Biochemist: What is the target, and where does the binder sit?

Structural biologist: It is a DUF2380 domain-containing protein from Methylobacteriaceae, possibly just one domain of it. Our nanobody is modelled against a face of strands bordered by helices and loops. All structures and binding effects here are computed, not measured.

Biochemist: Here is the target: MVVLPIKLLDTSGEPTDQTSEHTERLARLADGLATNLTRSGLYRATVLPADNLRQDCPSEAVACLLKAAQTRGAELILVGVVHKSSTLIMQLWARLVDARSGQDLYSRDLNFRGDTDESWQRAERFLVAEIRDETIKVHGK

And the starting nanobody: QLQLVESGGGLVQAGGSMRLSCAASRNVFIVTMGWHRQAPGKQRELVAKIVLSVPYYADSVKGRFTISRDNTKNTVYLQMNSLKVEDTAVYYCAALLLYKTEYYWGQGTQVTVSS

Predicted structure:
Amino acid sequence: MVVLPIKLLDTSGEPTDQTSEHTERLARLADGLATNLTRSGLYRATVLPADNLRQDCPSEAVACLLKAAQTRGAELILVGVVHKSSTLIMQLWARLVDARSGQDLYSRDLNFRGDTDESWQRAERFLVAEIRDETIKVHGK
Amino acid sequence: QLQLVESGGGLVQAGGSMRLSCAASRNVFIVTMGWHRQAPGKQRELVAKIVLSVPYYADSVKGRFTISRDNTKNTVYLQMNSLKVEDTAVYYCAALLLYKTEYYWGQGTQVTVSS
């Protein structure tokens, strides 16, 4: 599994500059997902660093992203977006994509309240659990 | 290049209903899909959009229009009910890709509401 850099969509209109905090939280979220999904024993997950993404796929075309994942030996791509819609209303959007076909295998929209280190960490833990449970249901047959 | 293929539009009587559709030409990571409109002599305005799964509406269409998204088809729909003559415009589909900062636009479809 390759975890892409997590993107923030900020539509909150909040005037406070939070760029530094959000940049750190986005990086920790990507690293935490890769680490915790690997520790589950179900995946070997690594982050595709943003610099490598810019170098290898400057257009960010899906076909290029699929090939970049395949070159790294990954069967799956984890795509994540955090949406801040107000000062307190947050959403973590996640997709698991088949690296060969580009098919969406799993999609989850996870709401969380608060824009803090703790609320982002809870959202991460919940997403890891959801992905783990979805894999068990699909493969437990 | 991403292309947005619009369908629907045409002539409808006031109080009537119409459904617009817009499909993306390729399987891509789309974070926002939506509809804008431009009446003659006016600026283009937002009608409705879906950011991920969250819908947003202009005040002028709340309760009358419903936006929905089918991610398996990369398609967005605009159900327009209780249409008014003021809804007459060219309706444009818009999409924002995950790693892009600029919208992709459709060619537009004419919606005409007659009294």

Numbering runs sequentially along each chain, with no antibody scheme. We compare each design with the template, the best so far. What does Ser53→His + Tyr99→Arg do?

Structural biologist: Binder Ser53 hydrogen-bonds to target Gln91 and Asp109. Tyr99 lies against target Leu4, Lys7 and Glu60 and bonds to Pro5's backbone. The design scores far below the template, with no reliable placement. Losing the aromatic ring may matter, but the swaps aren't separated.

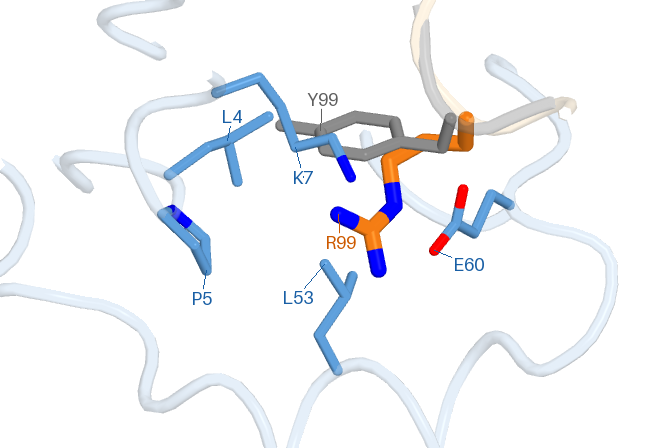
Tyr99→Arg overlaid on the template's pose, with the old side chain gray, the new orange, and target residues including Pro5, Lys7 and Glu60 blue. Dashes in these pictures mark polar contacts in a single prediction; the text goes by what most predictions agree on, which may be fewer bonds.

Biochemist: And Ser53→Thr + Val54→Arg?

Structural biologist: Ser53 has those hydrogen bonds, while Val54 grazes target His83 and Gln91. This underperforms in silico. Arg54 bonds to target Ser85, and Thr53 keeps target Gln91 but loses Asp109, possibly a poor trade.

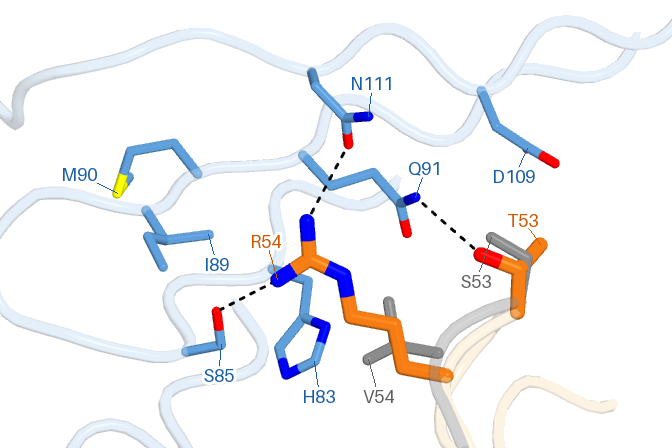
Ser53→Thr + Val54→Arg near target Ser85, Gln91 and Asp109.

Biochemist: What about Leu52→Val + Tyr56→Glu + Tyr99→Lys?

Structural biologist: Leu52 rests on target Val81, His83 and Trp93, Tyr56 skims target Thr11, His83 and Ser85, and Tyr99 holds the target's Pro5 backbone. It scores far below the template. Its position is too uncertain to read contacts, though lost hydrophobic surface is a plausible cause.

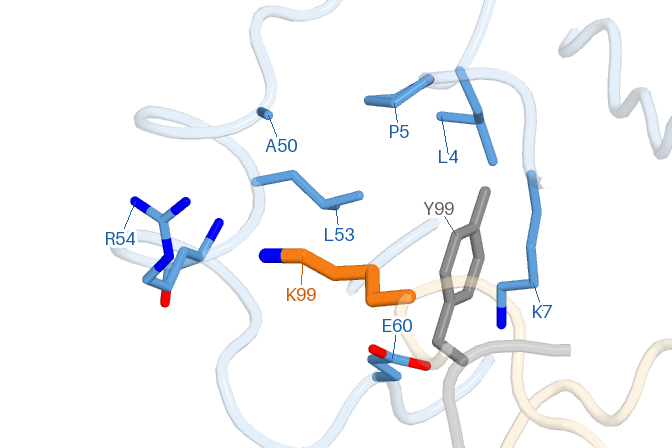
Tyr99→Lys beside target Leu4, Pro5, Lys7 and Glu60.

Biochemist: How does Val31→Pro + Val54→Arg + Lys100→Ser fare?

Structural biologist: Val31 touches target Leu9, Val54 grazes target His83 and Gln91, and Lys100 hardly reaches target Ser59. The design far outperforms the template in silico and replaces it. Pro31 keeps target Leu9, while Arg54 lies along target Gln91 and bonds to Asn111. Ser100 hydrogen-bonds to target Glu60 through backbone and side chain. Binder Leu97 gains target Glu60 and binder Asn27 gains target Val62, though Phe29 loses target Val97. The small serine may let CDR3 settle closer, but no swap earns sole credit.

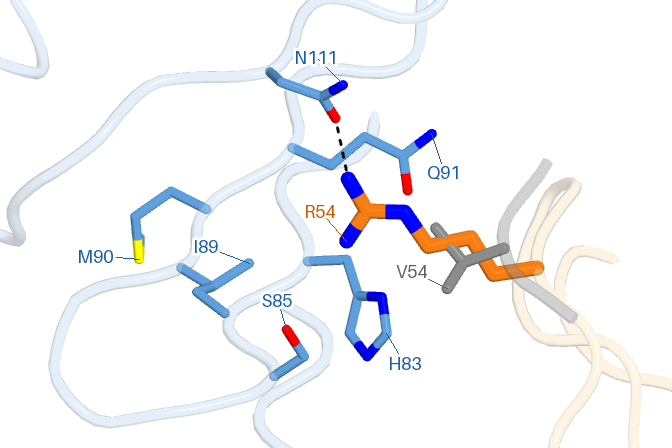
Val54→Arg near target His83, Gln91 and Asn111.

Biochemist: From there, Asn27→His + Leu52→Phe?

Structural biologist: Asn27 touches target Val62 and pairs with its backbone, and Leu52 covers target Val81, His83 and Trp93. The result is far below the template. His27 preserves its contacts, Phe52 trades target His83 for Arg95, and binder Ser53 loses target Gln91. Perhaps the larger ring disturbs CDR2's fit.

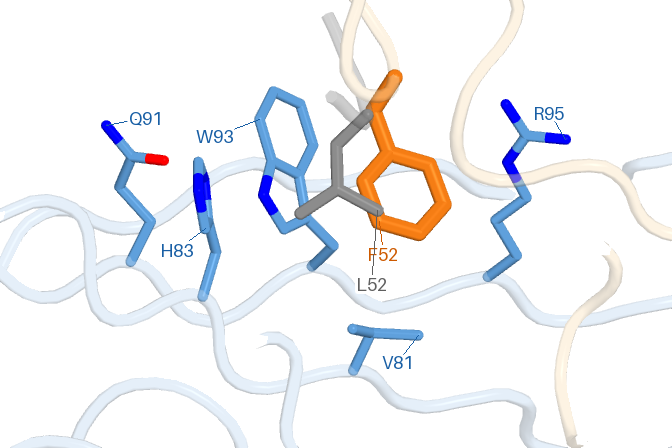
Leu52→Phe among target Val81, His83, Trp93 and Arg95.

Biochemist: What happens with Ser53→Ala + Arg54→Gln + Tyr99→Gly?

Structural biologist: Between them, Ser53 and Arg54 bond to target Gln91, Asp109 and Asn111. Tyr99 now nestles against target Pro5, Leu53 and Glu60. This underperforms heavily in silico, without a dependable pose. Alanine has no hydroxyl and glycine no side chain, so both loops probably lose support.

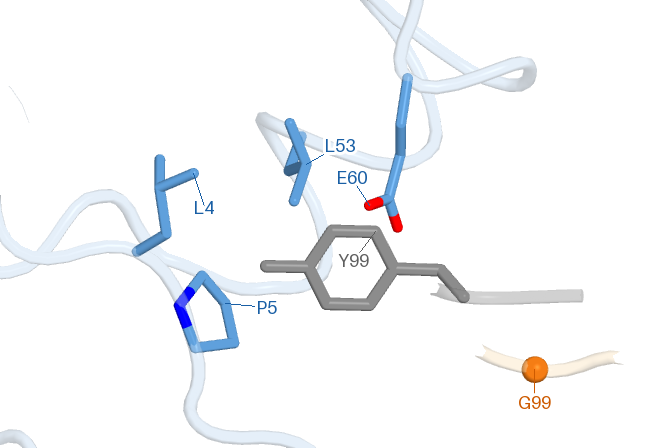
Tyr99→Gly beside target Pro5, Leu53 and Glu60.

Biochemist: And Thr32→Leu + Ser53→Thr?

Structural biologist: Thr32 just brushes target Leu9, and Ser53 bonds to target Gln91 and Asp109. It scores above the template, so both swaps carry forward. Leu32 has no lasting target contact, and Thr53 keeps only target Asp109, with which Arg54 now forms a salt bridge. Binder Phe29 regains target Val97, while Leu52 leaves target His83. The charge pairing may explain the gain. Thr53 and Arg54 underperformed together earlier, so their surroundings seem to matter.

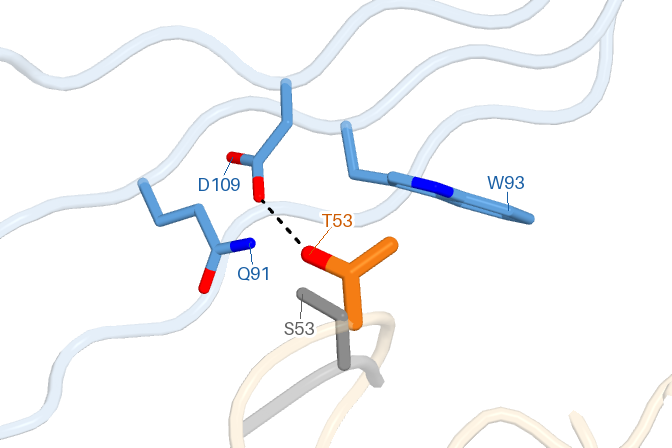
Ser53→Thr near target Gln91, Trp93 and Asp109.

Biochemist: What of Arg54→Tyr + Leu97→Asn + Leu98→Lys?

Structural biologist: Arg54 holds that salt bridge, Leu97 leans on target Glu60, and Leu98 on target Lys7. The design falls far below the template and finds no convincing placement. Tyrosine cannot replace arginine's charge, and the target's Lys7 might repel the new lysine.

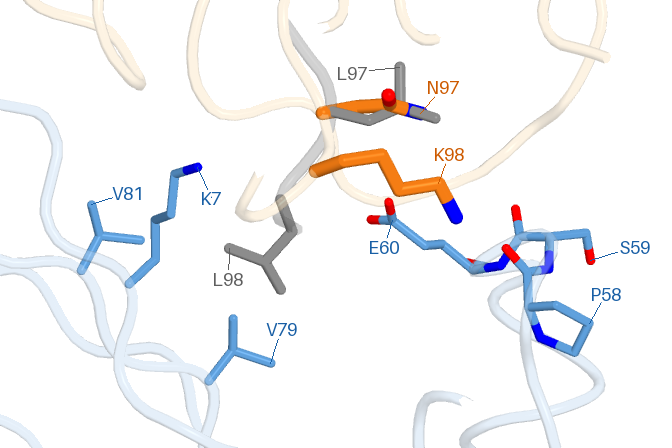
Leu97→Asn + Leu98→Lys overlaid on the template's pose, near target Lys7 and Glu60.

Biochemist: How about Val51→Ile + Arg54→Ile + Tyr56→Asp?

Structural biologist: Val51 and Tyr56 both contact target His83, and Arg54 engages target Gln91, Asp109 and Asn111. In silico it underperforms by a wide margin. The binder shifts, none of the new residues keeps a steady contact, and Thr53 loses target Asp109. CDR2 seems to lose its footing on the strands.

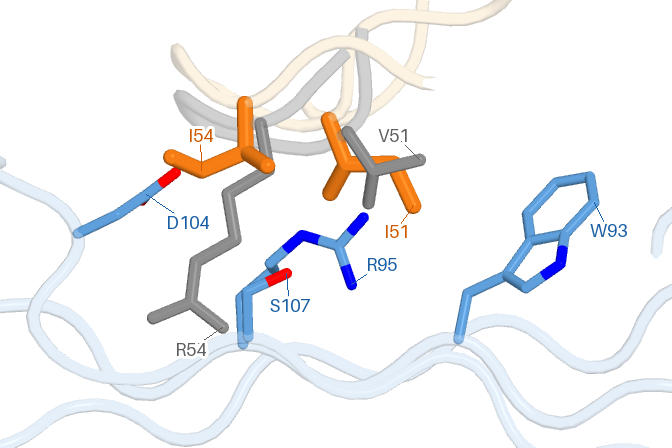
Val51→Ile + Arg54→Ile, with the old binder overlaid on the new pose, near target Trp93 and Arg95.

Biochemist: And Arg26→Asn + Val51→Asn + Arg54→Tyr?

Structural biologist: Arg26 bonds to target Ser59, Val51 touches target His83, and Arg54 pairs with target Asp109. This scores below the template. Asn51 bonds to target His83 and Gln91, but Asn26 has no stable partner and Tyr54 merely grazes target Gln91. The new bonds apparently don't repay the loss of the arginines.

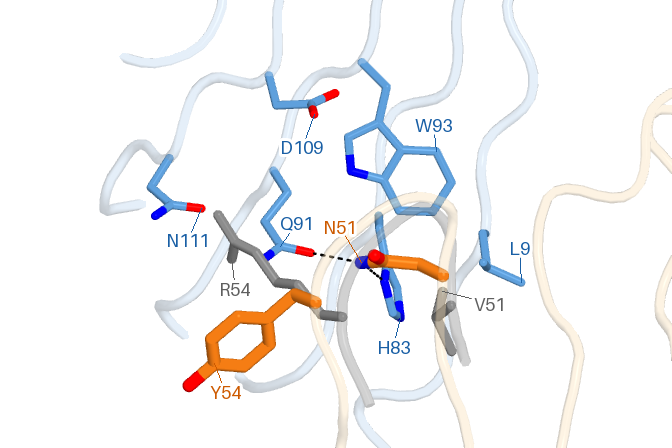
Val51→Asn + Arg54→Tyr near target His83, Gln91 and Asp109.

Biochemist: What does Phe29→Leu + Leu97→Ile do?

Structural biologist: Phe29 sits among target Val62, Leu65, Val79, Arg95 and Val97, and Leu97 against target Glu60. It scores about level with the template, which stays. Leu29 keeps target Val62, Leu65 and Val79, and Ile97 still meets target Glu60. Hydrophobic character may count for more than exact shape here.

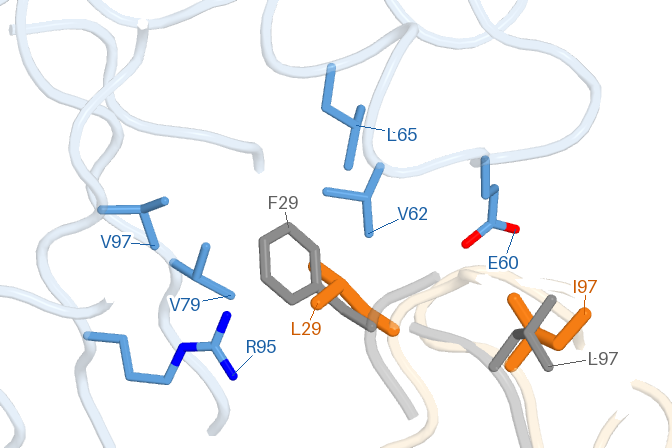
Phe29→Leu + Leu97→Ile with target Glu60, Val62, Leu65 and Val79.

Biochemist: And Arg26→Asp + Asn27→Tyr + Leu52→Thr?

Structural biologist: Arg26 bonds to target Ser59 and Asn27 to the target's Val62 backbone, while Leu52 rests on target Val81, Gln91 and Trp93. The design underperforms in silico. Asp26 makes only glancing contact, and Tyr27 moves to target Ser59, Glu60 and Ala61. Thr52 keeps its neighbours, now bonding to target Gln91. Losing CDR1's backbone pairing could be part of the cost.

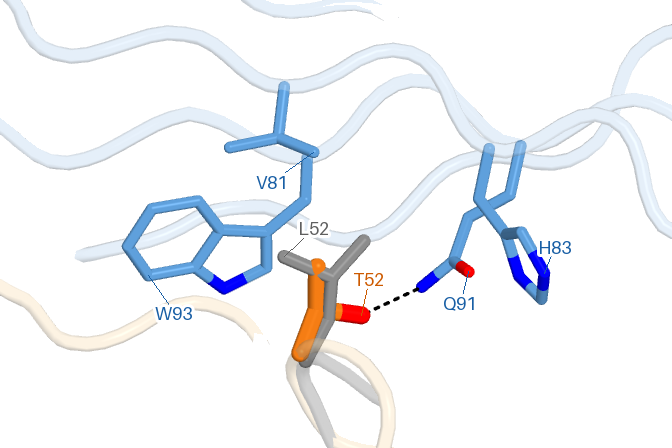
Leu52→Thr among target Val81, Gln91 and Trp93.

Biochemist: What about Arg54→Ile + Tyr56→Asp + Leu97→Gly?

Structural biologist: The old residues meet target Asp109, His83 and Glu60, respectively. This lands far below the template. Ile54 and Gly97 scarcely reach the target, and Asp56 has no steady partner. Binder Tyr99 loses its bond to target Pro5, and Ser100 its bond to target Glu60. Besides the missing salt bridge, glycine's flexibility may loosen CDR3.

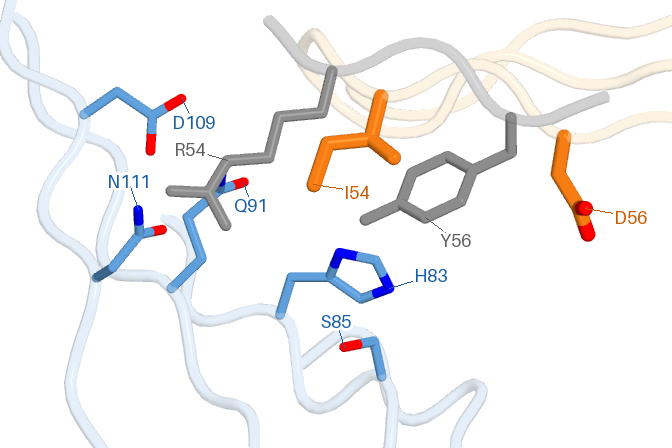
Arg54→Ile + Tyr56→Asp near target His83, Gln91 and Asp109.

Biochemist: How does Leu52→Ile + Thr53→Val + Tyr99→Arg compare?

Structural biologist: Leu52 covers the patch around target Trp93, Thr53 bonds to target Asp109, and Tyr99 to target Pro5. It underperforms greatly in silico, leaving the pose unresolved. Valine lacks threonine's hydroxyl, and arginine may fit the tyrosine's niche poorly.

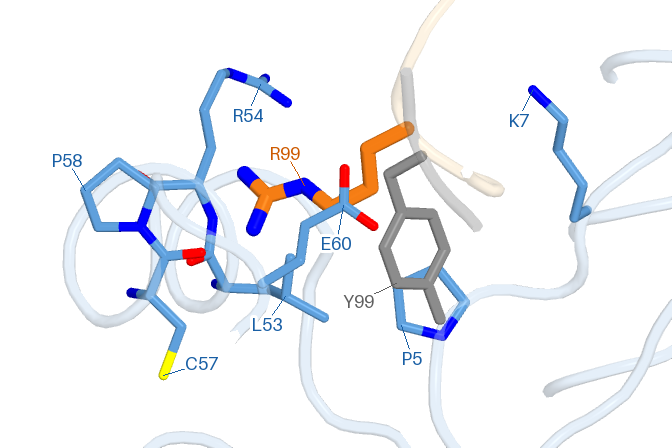
Tyr99→Arg overlaid on the template's pose, beside target Pro5, Leu53 and Glu60.

Biochemist: And Phe29→Gln + Tyr99→His + Ser100→Lys?

Structural biologist: Phe29 occupies the hydrophobic patch around target Leu65, Tyr99 lies by target Pro5, and Ser100's backbone bonds to target Lys7 and Glu60. It scores far below the template, with no trustworthy placement. Polar glutamine probably suits that patch poorly, though either CDR3 swap could contribute.

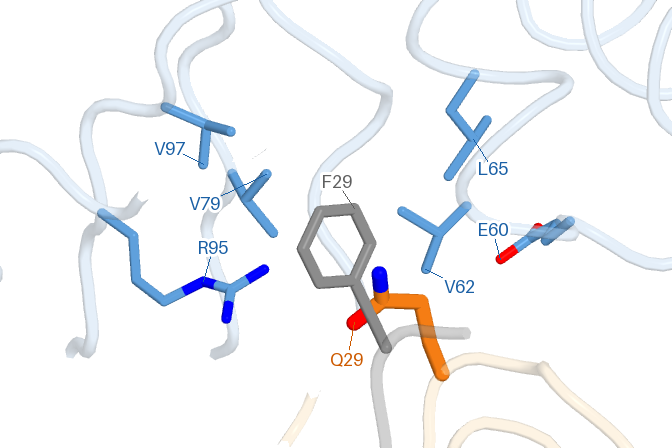
Phe29→Gln among target Val62, Leu65, Val79 and Val97.

Biochemist: What happens with Lys49→Tyr + Thr53→His?

Structural biologist: Lys49 skims target Thr11, and Thr53 bonds to target Asp109. The design roughly ties in silico, so the template stands. Tyr49 rests against target Thr11 and bonds to it, while His53 has no persistent contact. The gain may offset the loss, or neither may matter much.

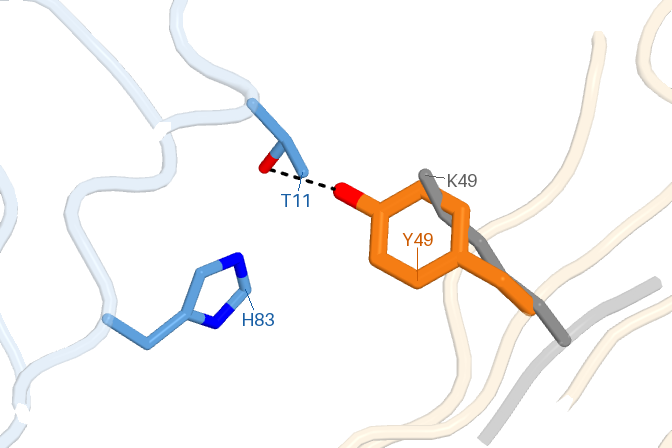
Lys49→Tyr near target Thr11 and His83.

Biochemist: And Val51→Gly + Tyr99→Phe + Ser100→Leu?

Structural biologist: Val51 touches target His83, Tyr99 bonds to target Pro5, and Ser100 to target Lys7 and Glu60. This scores far below the template, and no clear pose emerges. Phenylalanine keeps the ring, hinting that tyrosine's hydroxyl matters, but the other swaps cloud that inference.

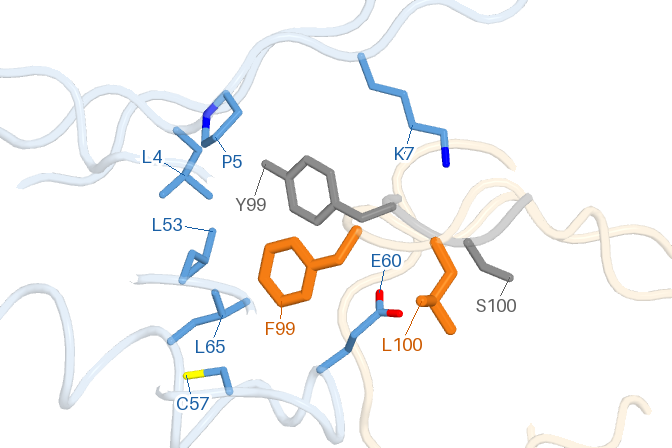
Tyr99→Phe + Ser100→Leu beside target Pro5, Lys7 and Glu60.

Biochemist: What about Val51→Ser + Leu52→Trp + Ser100→Phe?

Structural biologist: Val51 meets target His83, Leu52 the target's Trp93 patch, and Ser100 target Lys7 and Glu60. It underperforms in silico. Ser51 bonds to target Asp109, and Trp52 spreads over target Val79, Val81, Trp93 and Arg95, but Phe100 only brushes target Glu60. Broader packing apparently doesn't make up for the lost backbone bonds.

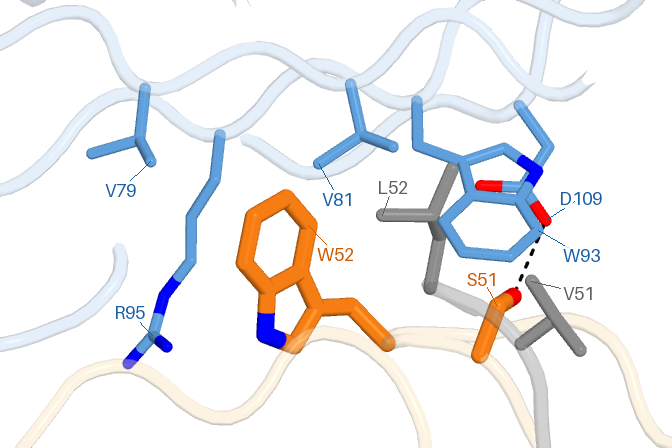
Val51→Ser + Leu52→Trp, with the old binder overlaid on the new pose, near target Val81, Trp93 and Asp109.

Biochemist: Which design comes out best overall?

Structural biologist: The one carrying Val31→Pro + Thr32→Leu + Ser53→Thr + Val54→Arg + Lys100→Ser. It scores far above the start, with moderate confidence in its predicted interface. Its sequence is: QLQLVESGGGLVQAGGSMRLSCAASRNVFIPLMGWHRQAPGKQRELVAKIVLTRPYYADSVKGRFTISRDNTKNTVYLQMNSLKVEDTAVYYCAALLLYSTEYYWGQGTQVTVSS

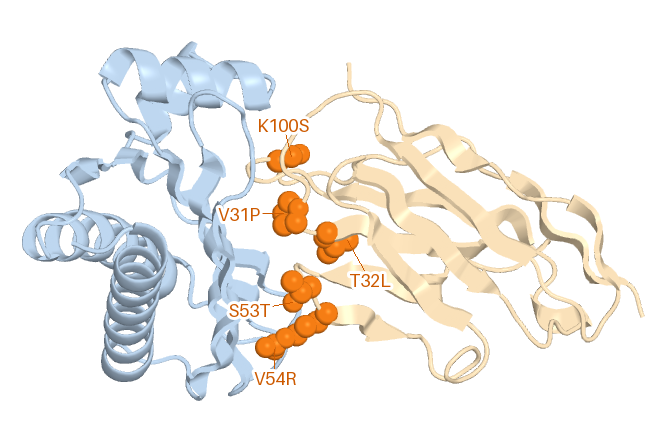
The whole final complex, target pale blue and binder pale orange, with side chains that differ from the start as orange spheres.

Biochemist: So what does this target want from a binder?

Structural biologist: The predictions favor contact from all three loops, though grouped swaps make single-position lessons tentative. In CDR1, they favor phenylalanine or leucine at 29 against target Val62, Leu65 and Val79, supported by Arg26 and the backbone of Asn27. In CDR2, they favor a medium hydrophobic residue, Leu52, on target Val81 and Trp93, with Val51 and Tyr56 on target His83 and a positive Arg54 reaching target Asp109 and Asn111. Binder position 53 looks more tolerant.

In CDR3, they favor aliphatic residues at 97 and 98, tyrosine at 99 bonding to the target's Pro5 backbone, and a small serine at 100, with the loop's backbone meeting target Lys7 and Glu60. They argue against aromatic bulk at 52, acidic residues at 56, large residues at 100 and giving up Arg54. Above all, they favor keeping Tyr99, since every design that replaces it lacks a reliable predicted pose.